Q: The target is a phosphotransferase system EIIB component type 2/3 domain-containing protein from Erysipelotrichaceae.

Target sequence: MKKIILLCIHGMSAHLIAQKLQEALPETEIISMGIEQLAINDEISQILLAPQIRYCENELKNTYPNILIQVISMDNYASMDVMGIIEECKI

Starting minibinder: LEQVRALIARAKRMIRRVKREIERAKRDPAASARELRRLYRKLVNLRIDLPILRRELRKEEAEAQ

The two are predicted to dock like this:
């Protein structure tokens, strides 16, 4: 089973976006998590970054080279465009 | 619909809480610049979140009619 983290800073919109993504992807586990509570295990295949924390992209890629790191665009995030996020982040 | 309203209320409460933490940190000579910057980033993130949630609420209200 594929596991994806949606990473944010204490964002309430991230929780709702993760819920909508989960509804669209019933065979994928979507986990929302704050950057200060980031916990990675071997089962995590992808991390989606909220646009507010895109400054973390390079550090995360260096730390977790085997995990696909994708930044969600502000347009898709702000509109909660689940299908746009899926296409943009190659989910 | 009720879920989005609850998230908005929680975001508003957290904004008030973070504002209080910032004011306390500004008066505390022991508070580090890094901690204060962390709190401001949290506040900015929440203030960006609130209009996003309000837009979603308006969409769900229109769909519920």
């Amino acid at each position: 089973m594929k596991k994806i983290i949606l990473l944010c800073i204490h964002g309430m919109s991230a929780h709702l976006i993760a819920q909508k993504l989960q509804e669209a992807l019933p065979e994928t586990e979507i986990i929302s998590m704050g950057i200060e509570q980031l916990a990675i295990n071997d089962e995590i295949s992808q991390i989606l970054l909220a646009p507010q924390i895109r400054y973390c992209e390079n550090e995360l890629k260096n730390t977790y080279p085997n995990i696909l790191i994708q930044v969600i665009s502000m347009d898709n995030y702000a509109s909660m465009d689940v299908m746009g996020i899926i296409e943009e982040c190659k989910i | 619909l009720e879920q989005v309203r609850a998230l908005i209320a929680r975001a508003k409460r957290m904004i008030r809480r973070v504002k209080r933490e910032i004011e306390r940190a500004k008066r505390d000579p022991a508070a580090s610049a890094r901690e204060l910057r962390r709190l401001y980033r949290k506040l900015v993130n929440l203030r960006i979140d609130l209009p996003i949630l309000r837009r979603e609420l308006r969409k769900e209200e229109a769909e519920a009619q």

All structures and binding changes here are computed predictions, not laboratory measurements.

What happens with Q3L, K42H, N45S and K59R together?

A: The binder's Gln3 hydrogen-bonds to the target's Gln19, while Lys42 rests on His10, Asn45 on Ile9, and Lys59 only grazes Ser79. The design is predicted to bind better, and all four changes carry forward. Leu3 now meets target Leu16, His42 meets Ile9 and Ser45 meets Gln52, though Arg59 sits near the like-charged Lys20. Binder Val4 also reaches Leu16 and Ile48 reaches Met74, while Asp49 leaves Gly11. Added hydrophobic contact may help, but no single change can take the credit.

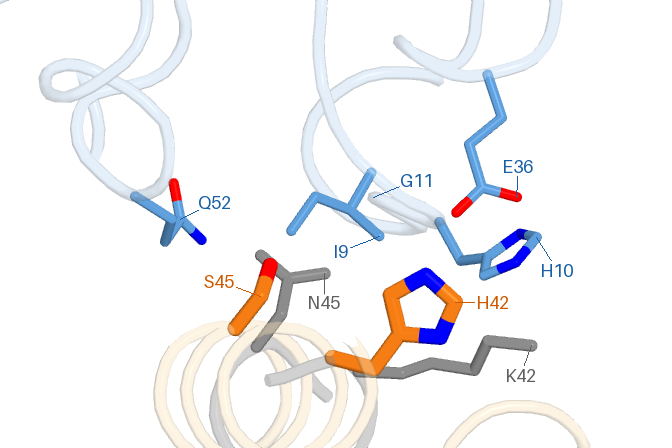
N45S and K42H near target Ile9, His10 and Gln52, with old side chains gray, new ones orange and target residues blue. Each close-up shows one of several predicted models, with close polar atoms joined by dashes; a bond that most other predictions lack is treated as absent in the text.

Q: What about E56M, in the second helix?

A: Binder Glu56 forms a salt bridge with target Lys20 and lies against Met80. The change is predicted to be severely damaging, and no reliable complex emerges. Methionine could still offer packing but has no charge, which suggests that the salt bridge matters.

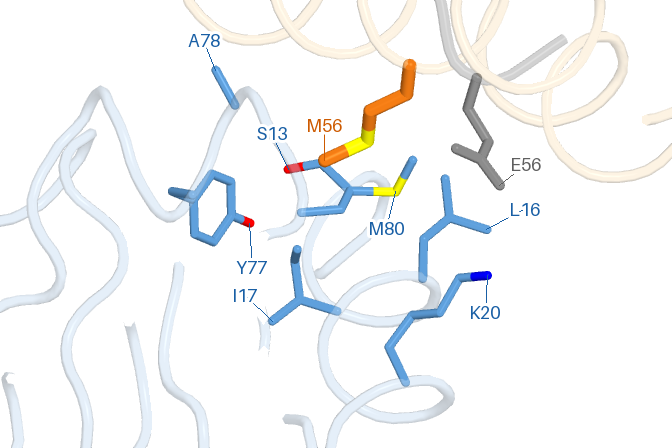
E56M beside target Lys20 and Met80.

Q: And L7S, M14L, I48S and E56W?

A: In the first helix, Leu7 touches target Met12 and Leu16, and Met14 touches Met12. In the second, Ile48 lies on Gln52 and Met74, and Glu56 pairs with Lys20. This design is predicted to bind far worse, with no dependable placement. Losing the acid might be enough, although the two serines also remove hydrophobic surface.

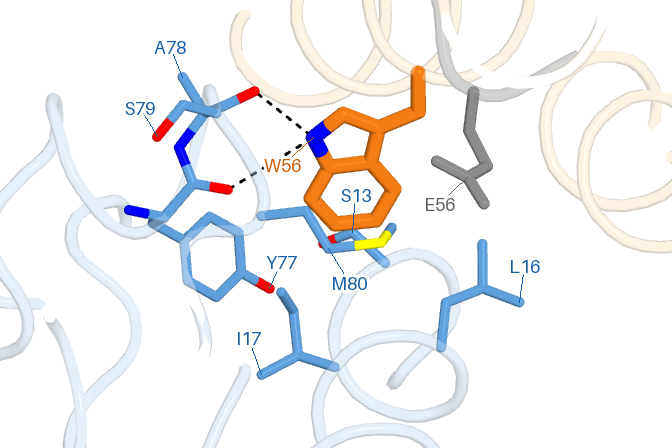
E56W near target Leu16, Tyr77 and Met80.

Q: How does a design with M14Y, R17Q, H42K and D49E fare?

A: Binder Met14 contacts target Met12, Arg17 has no lasting partner, His42 contacts Ile9, and Asp49 hydrogen-bonds to Ser13. The modelled interaction gets weaker, so these changes are dropped. Tyr14 touches His10 and Met12, Gln17 stays free, Lys42 shifts to His10, and Glu49 bonds to Ser13 and Gln52. These plausible contacts leave the decline unexplained.

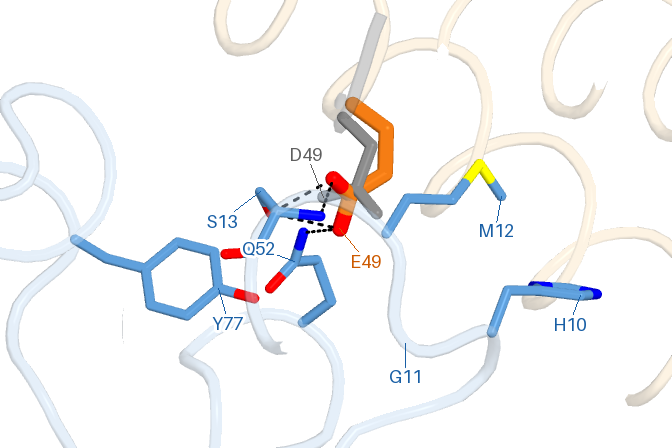
D49E near target Ser13 and Gln52.

Q: What does I52A do alone?

A: The binder's Ile52 sits against the target's Tyr77 and Ala78. Alanine is predicted to be very harmful, leaving the binder without a trustworthy position. A lone methyl group probably cannot fill the space against this hydrophobic patch.

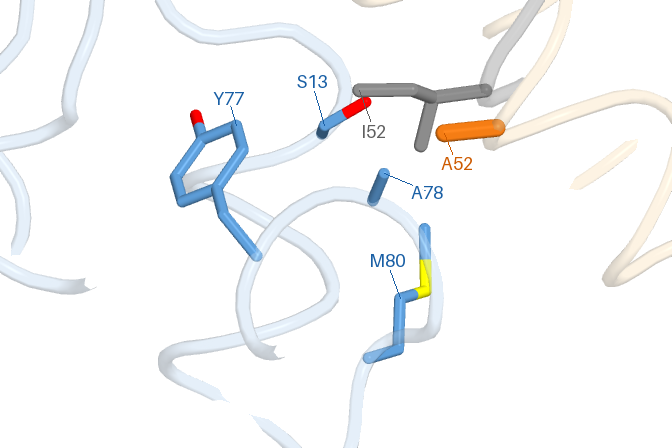
I52A facing target Tyr77 and Ala78.

Q: And V4T, in the first helix?

A: Binder Val4 leans on target Leu16. Threonine is predicted to be advantageous and joins the best design so far. It has a similar branched shape and keeps that contact, while the distant His42 gains a hydrogen bond to target His10. Nothing at position 4 itself clearly accounts for the gain.

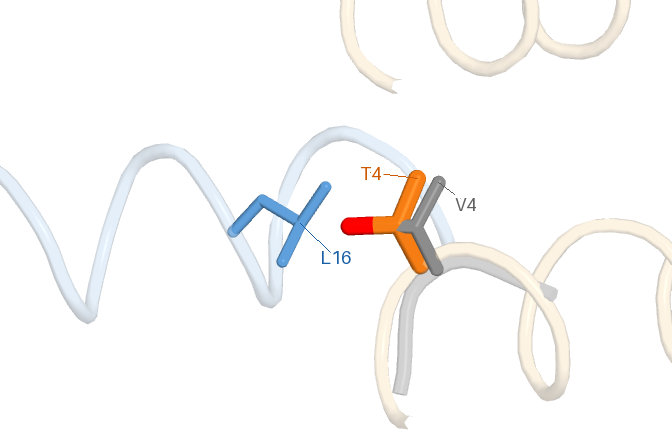
V4T next to target Leu16.

Q: What if R10M is paired with E56M?

A: Binder Arg10 lies along target Met12, and Glu56 contacts Lys20 and Met80. The modelled interaction gets much weaker, with no credible arrangement of the chains. E56M has a similar effect alone, so this says little about position 10.

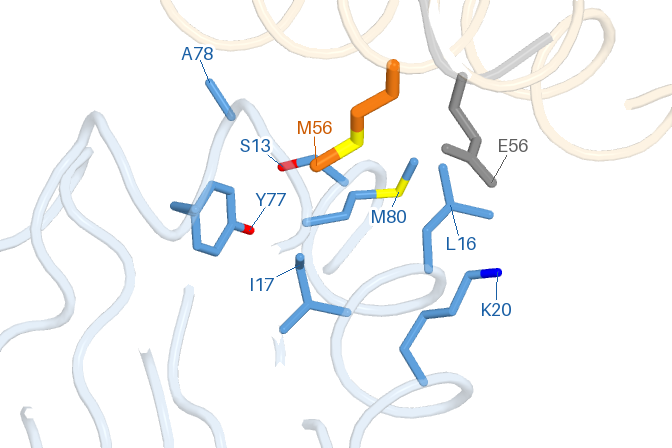
E56M with target Leu16, Lys20 and Met80.

Q: How about I52V?

A: This shortens the binder side chain that meets target Tyr77 and Ala78. The design is predicted to bind worse and is set aside. Val52 touches Ser13, Ala78 and Met80 but loses Tyr77, while binder Leu46 picks up Met12. Valine does less harm than alanine, which suggests that isoleucine's reach toward the aromatic ring is useful.

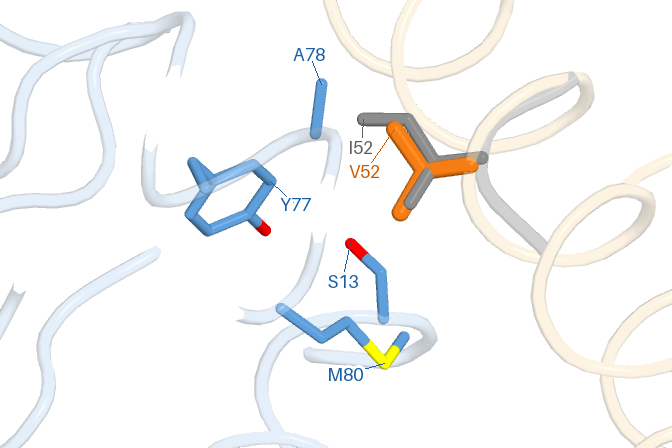
I52V among target Ser13, Tyr77, Ala78 and Met80.

Q: What comes of R10H, A11K, R41P and I48L?

A: Binder Arg10 and Ala11 both touch target Met12, Arg41 lies on Tyr55, and Ile48 meets Gln52 and Met74. The set is predicted to be highly damaging, and the binding geometry becomes uncertain. Proline may disrupt the second helix, and lysine may crowd Met12, but their effects cannot be separated from the rest.

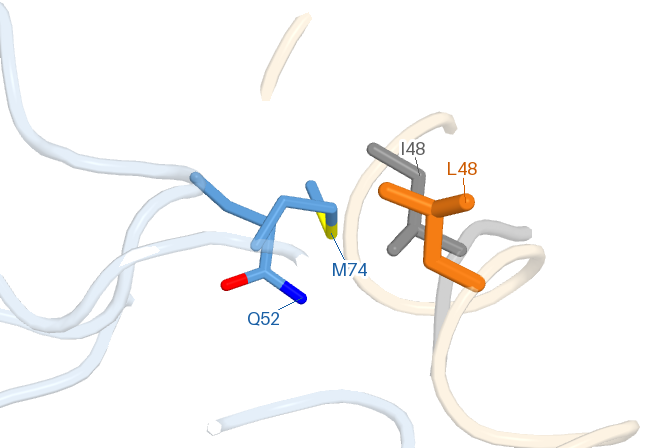
I48L near target Gln52 and Met74.

Q: And H42Y with I52L?

A: Binder His42 now rests on target Ile9 and His10 and hydrogen-bonds to His10 and Glu36, while Ile52 covers Tyr77 and Ala78. Binding is predicted to be far worse, with no convincing complex. Tyrosine may be too long for histidine's bonds, and leucine branches differently from isoleucine. Either could be responsible.

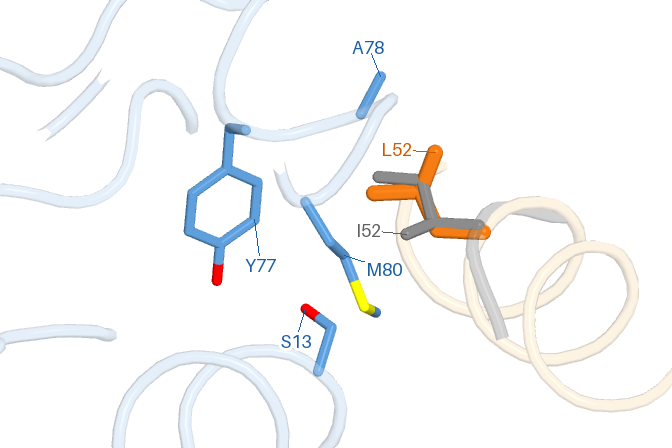
I52L facing target Tyr77 and Ala78.

Q: What about L7F with R55S?

A: Binder Leu7 contacts target Met12 and Leu16, whereas Arg55 just brushes Ala78 and Ser79. The modelled interaction gets much stronger, and both changes enter the best design so far. Phe7 keeps leucine's partners and adds His15, Ser55 has no stable contact, and Arg59 settles on Ser79. The broad ring plausibly covers more of the target's helix, although removing Arg55 may contribute too.

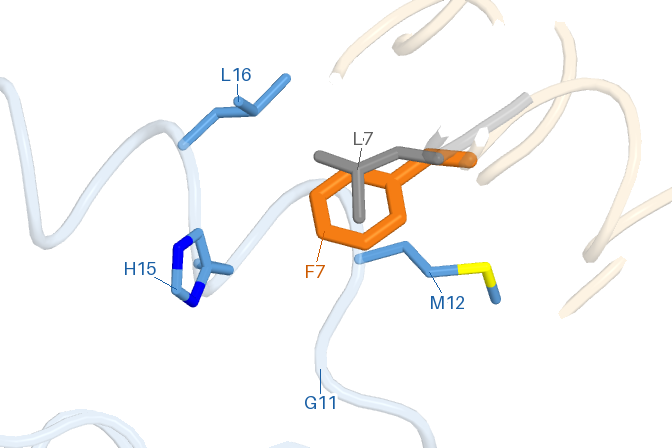
L7F against target Met12, His15 and Leu16.

Q: How do F7S, L46V, D49N and R59Y fare together?

A: Binder Phe7 spans target Met12, His15 and Leu16, Leu46 touches His10, Asp49 hydrogen-bonds to Ser13 and Gln52, and Arg59 touches Ser79. They are predicted to be very harmful, giving no reliable placement. Serine gives up the ring's packing, and neutral asparagine may suit the backbone of Ser13 less than aspartate does, but neither is isolated here.

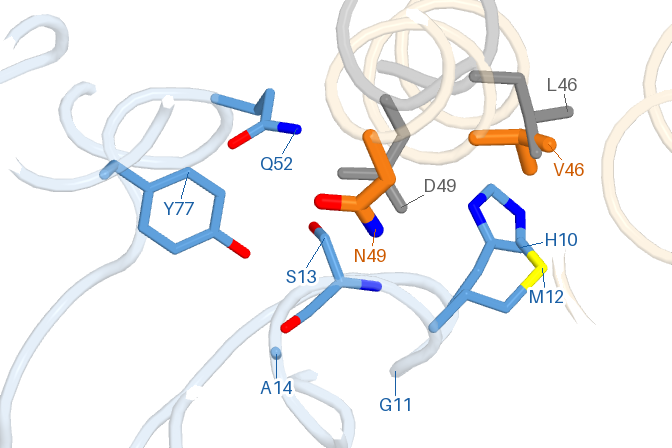
D49N and L46V, overlaid on the earlier design's pose, near target His10, Ser13 and Gln52.

Q: And L3F, R38F, I52M and R59Q?

A: Binder Leu3 meets target Leu16, Arg38 forms a salt bridge with Glu36, Ile52 meets Tyr77 and Ala78, and Arg59 meets Ser79. This design is predicted to bind much worse, and its position on the target is unresolved. Losing a charge pair and replacing the sensitive isoleucine are both plausible causes.

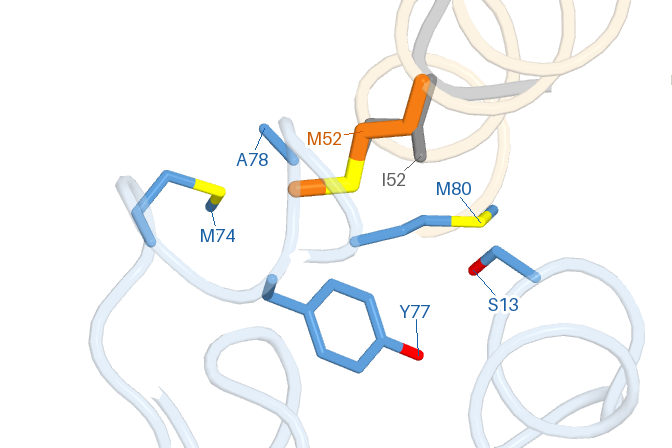
I52M, overlaid on the earlier design's pose, near target Tyr77 and Ala78.

Q: What does R38K do?

A: Binder Arg38 pairs with target Glu36. Lysine is predicted to be tolerated, with essentially no difference, so the best design so far retains arginine. Lys38 preserves the salt bridge, although His42 loses its hydrogen bond to Glu36. Either positive side chain appears to serve.

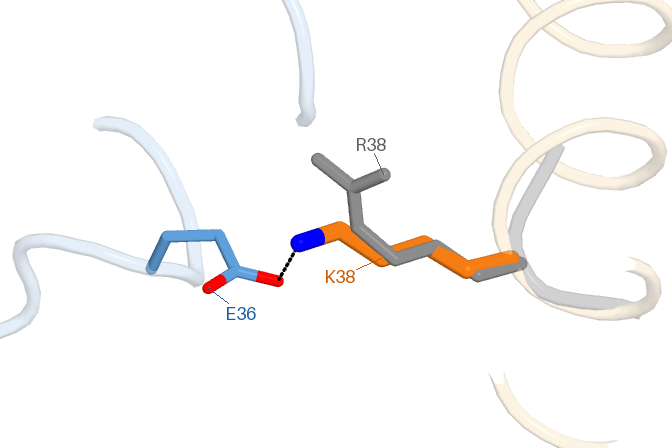
R38K beside target Glu36.

Q: And L3A?

A: Binder Leu3 lies against target Leu16. With alanine, the modelled interaction gets weaker, and leucine stays. Ala3 makes no consistent contact, and Arg59 also leaves Ser79. Alanine is probably too short to help cover Leu16.

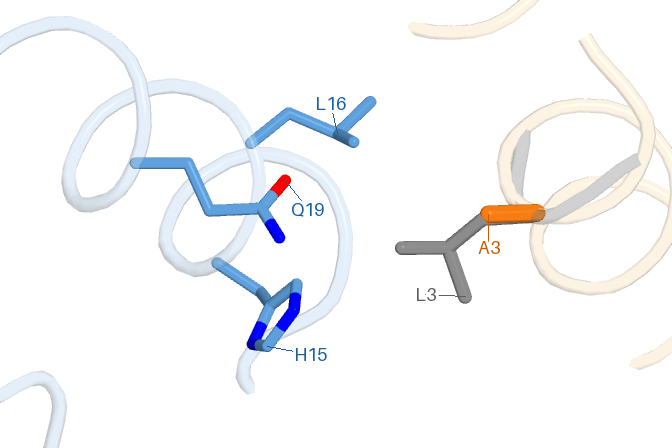
L3A near target His15, Leu16 and Gln19.

Q: What about A11I?

A: Binder Ala11 touches target Met12. The change is predicted to be harmful and is not kept. Ile11 still touches Met12, but His42 loses its bond to Glu36 and Arg59 loses Ser79. The extra bulk may nudge the binder out of position.

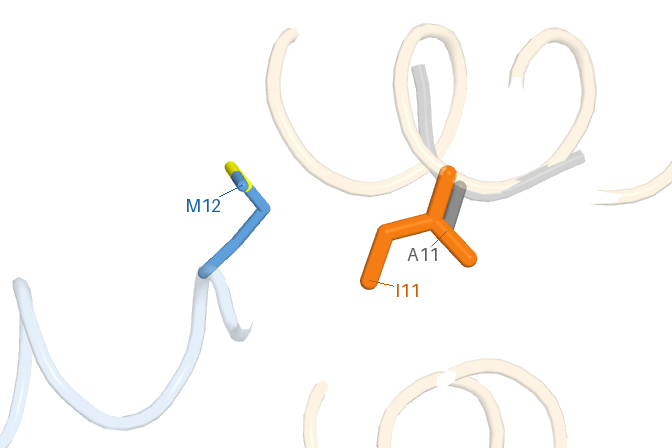
A11I beside target Met12.

Q: Which design is best overall?

A: The one carrying Q3L, V4T, L7F, K42H, N45S, R55S and K59R. It is predicted to bind far better than the starting design, with a confidently modelled interface.

Its sequence is: LELTRAFIARAKRMIRRVKREIERAKRDPAASARELRRLYRHLVSLRIDLPILRSELRREEAEAQ

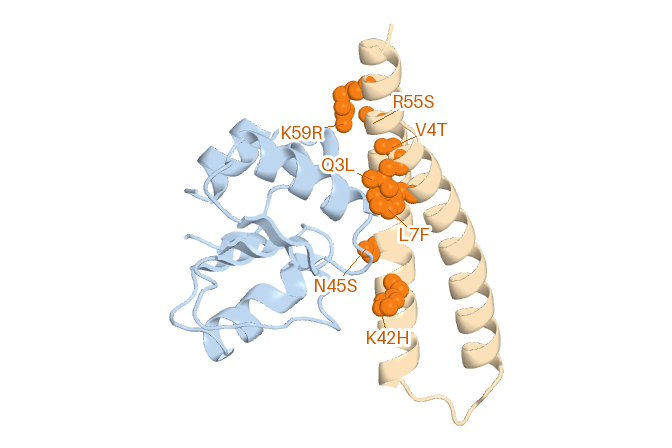
The whole final complex, with the target pale blue, the binder pale orange and side chains that differ from the start as orange spheres.

Q: What does this target want from a binder?

A: The predictions favor a first helix that covers the target's Met12, His15 and Leu16. That means leucine rather than alanine at binder position 3, threonine over valine at 4, and a small residue at 11. Phenylalanine at 7 also looks favorable, though its gain comes together with R55S.

On the second helix, the clearest preferences are isoleucine at 52 against target Tyr77 and Ala78, and glutamate at 56 opposite Lys20. Arginine or lysine at 38 can pair with Glu36. The best design also sets Asp49 against Ser13 and Gln52, His42 against Ile9, His10 and Glu36, and Ile48 against Gln52 and Met74, although these positions are never varied alone.

The predictions argue against shrinking binder Leu3 or Ile52, putting a bulky residue at 11, or trading the charge of Glu56 for a hydrophobic side chain. Leucine or methionine at 52 and proline at 41 also warrant caution, but appear only alongside other changes.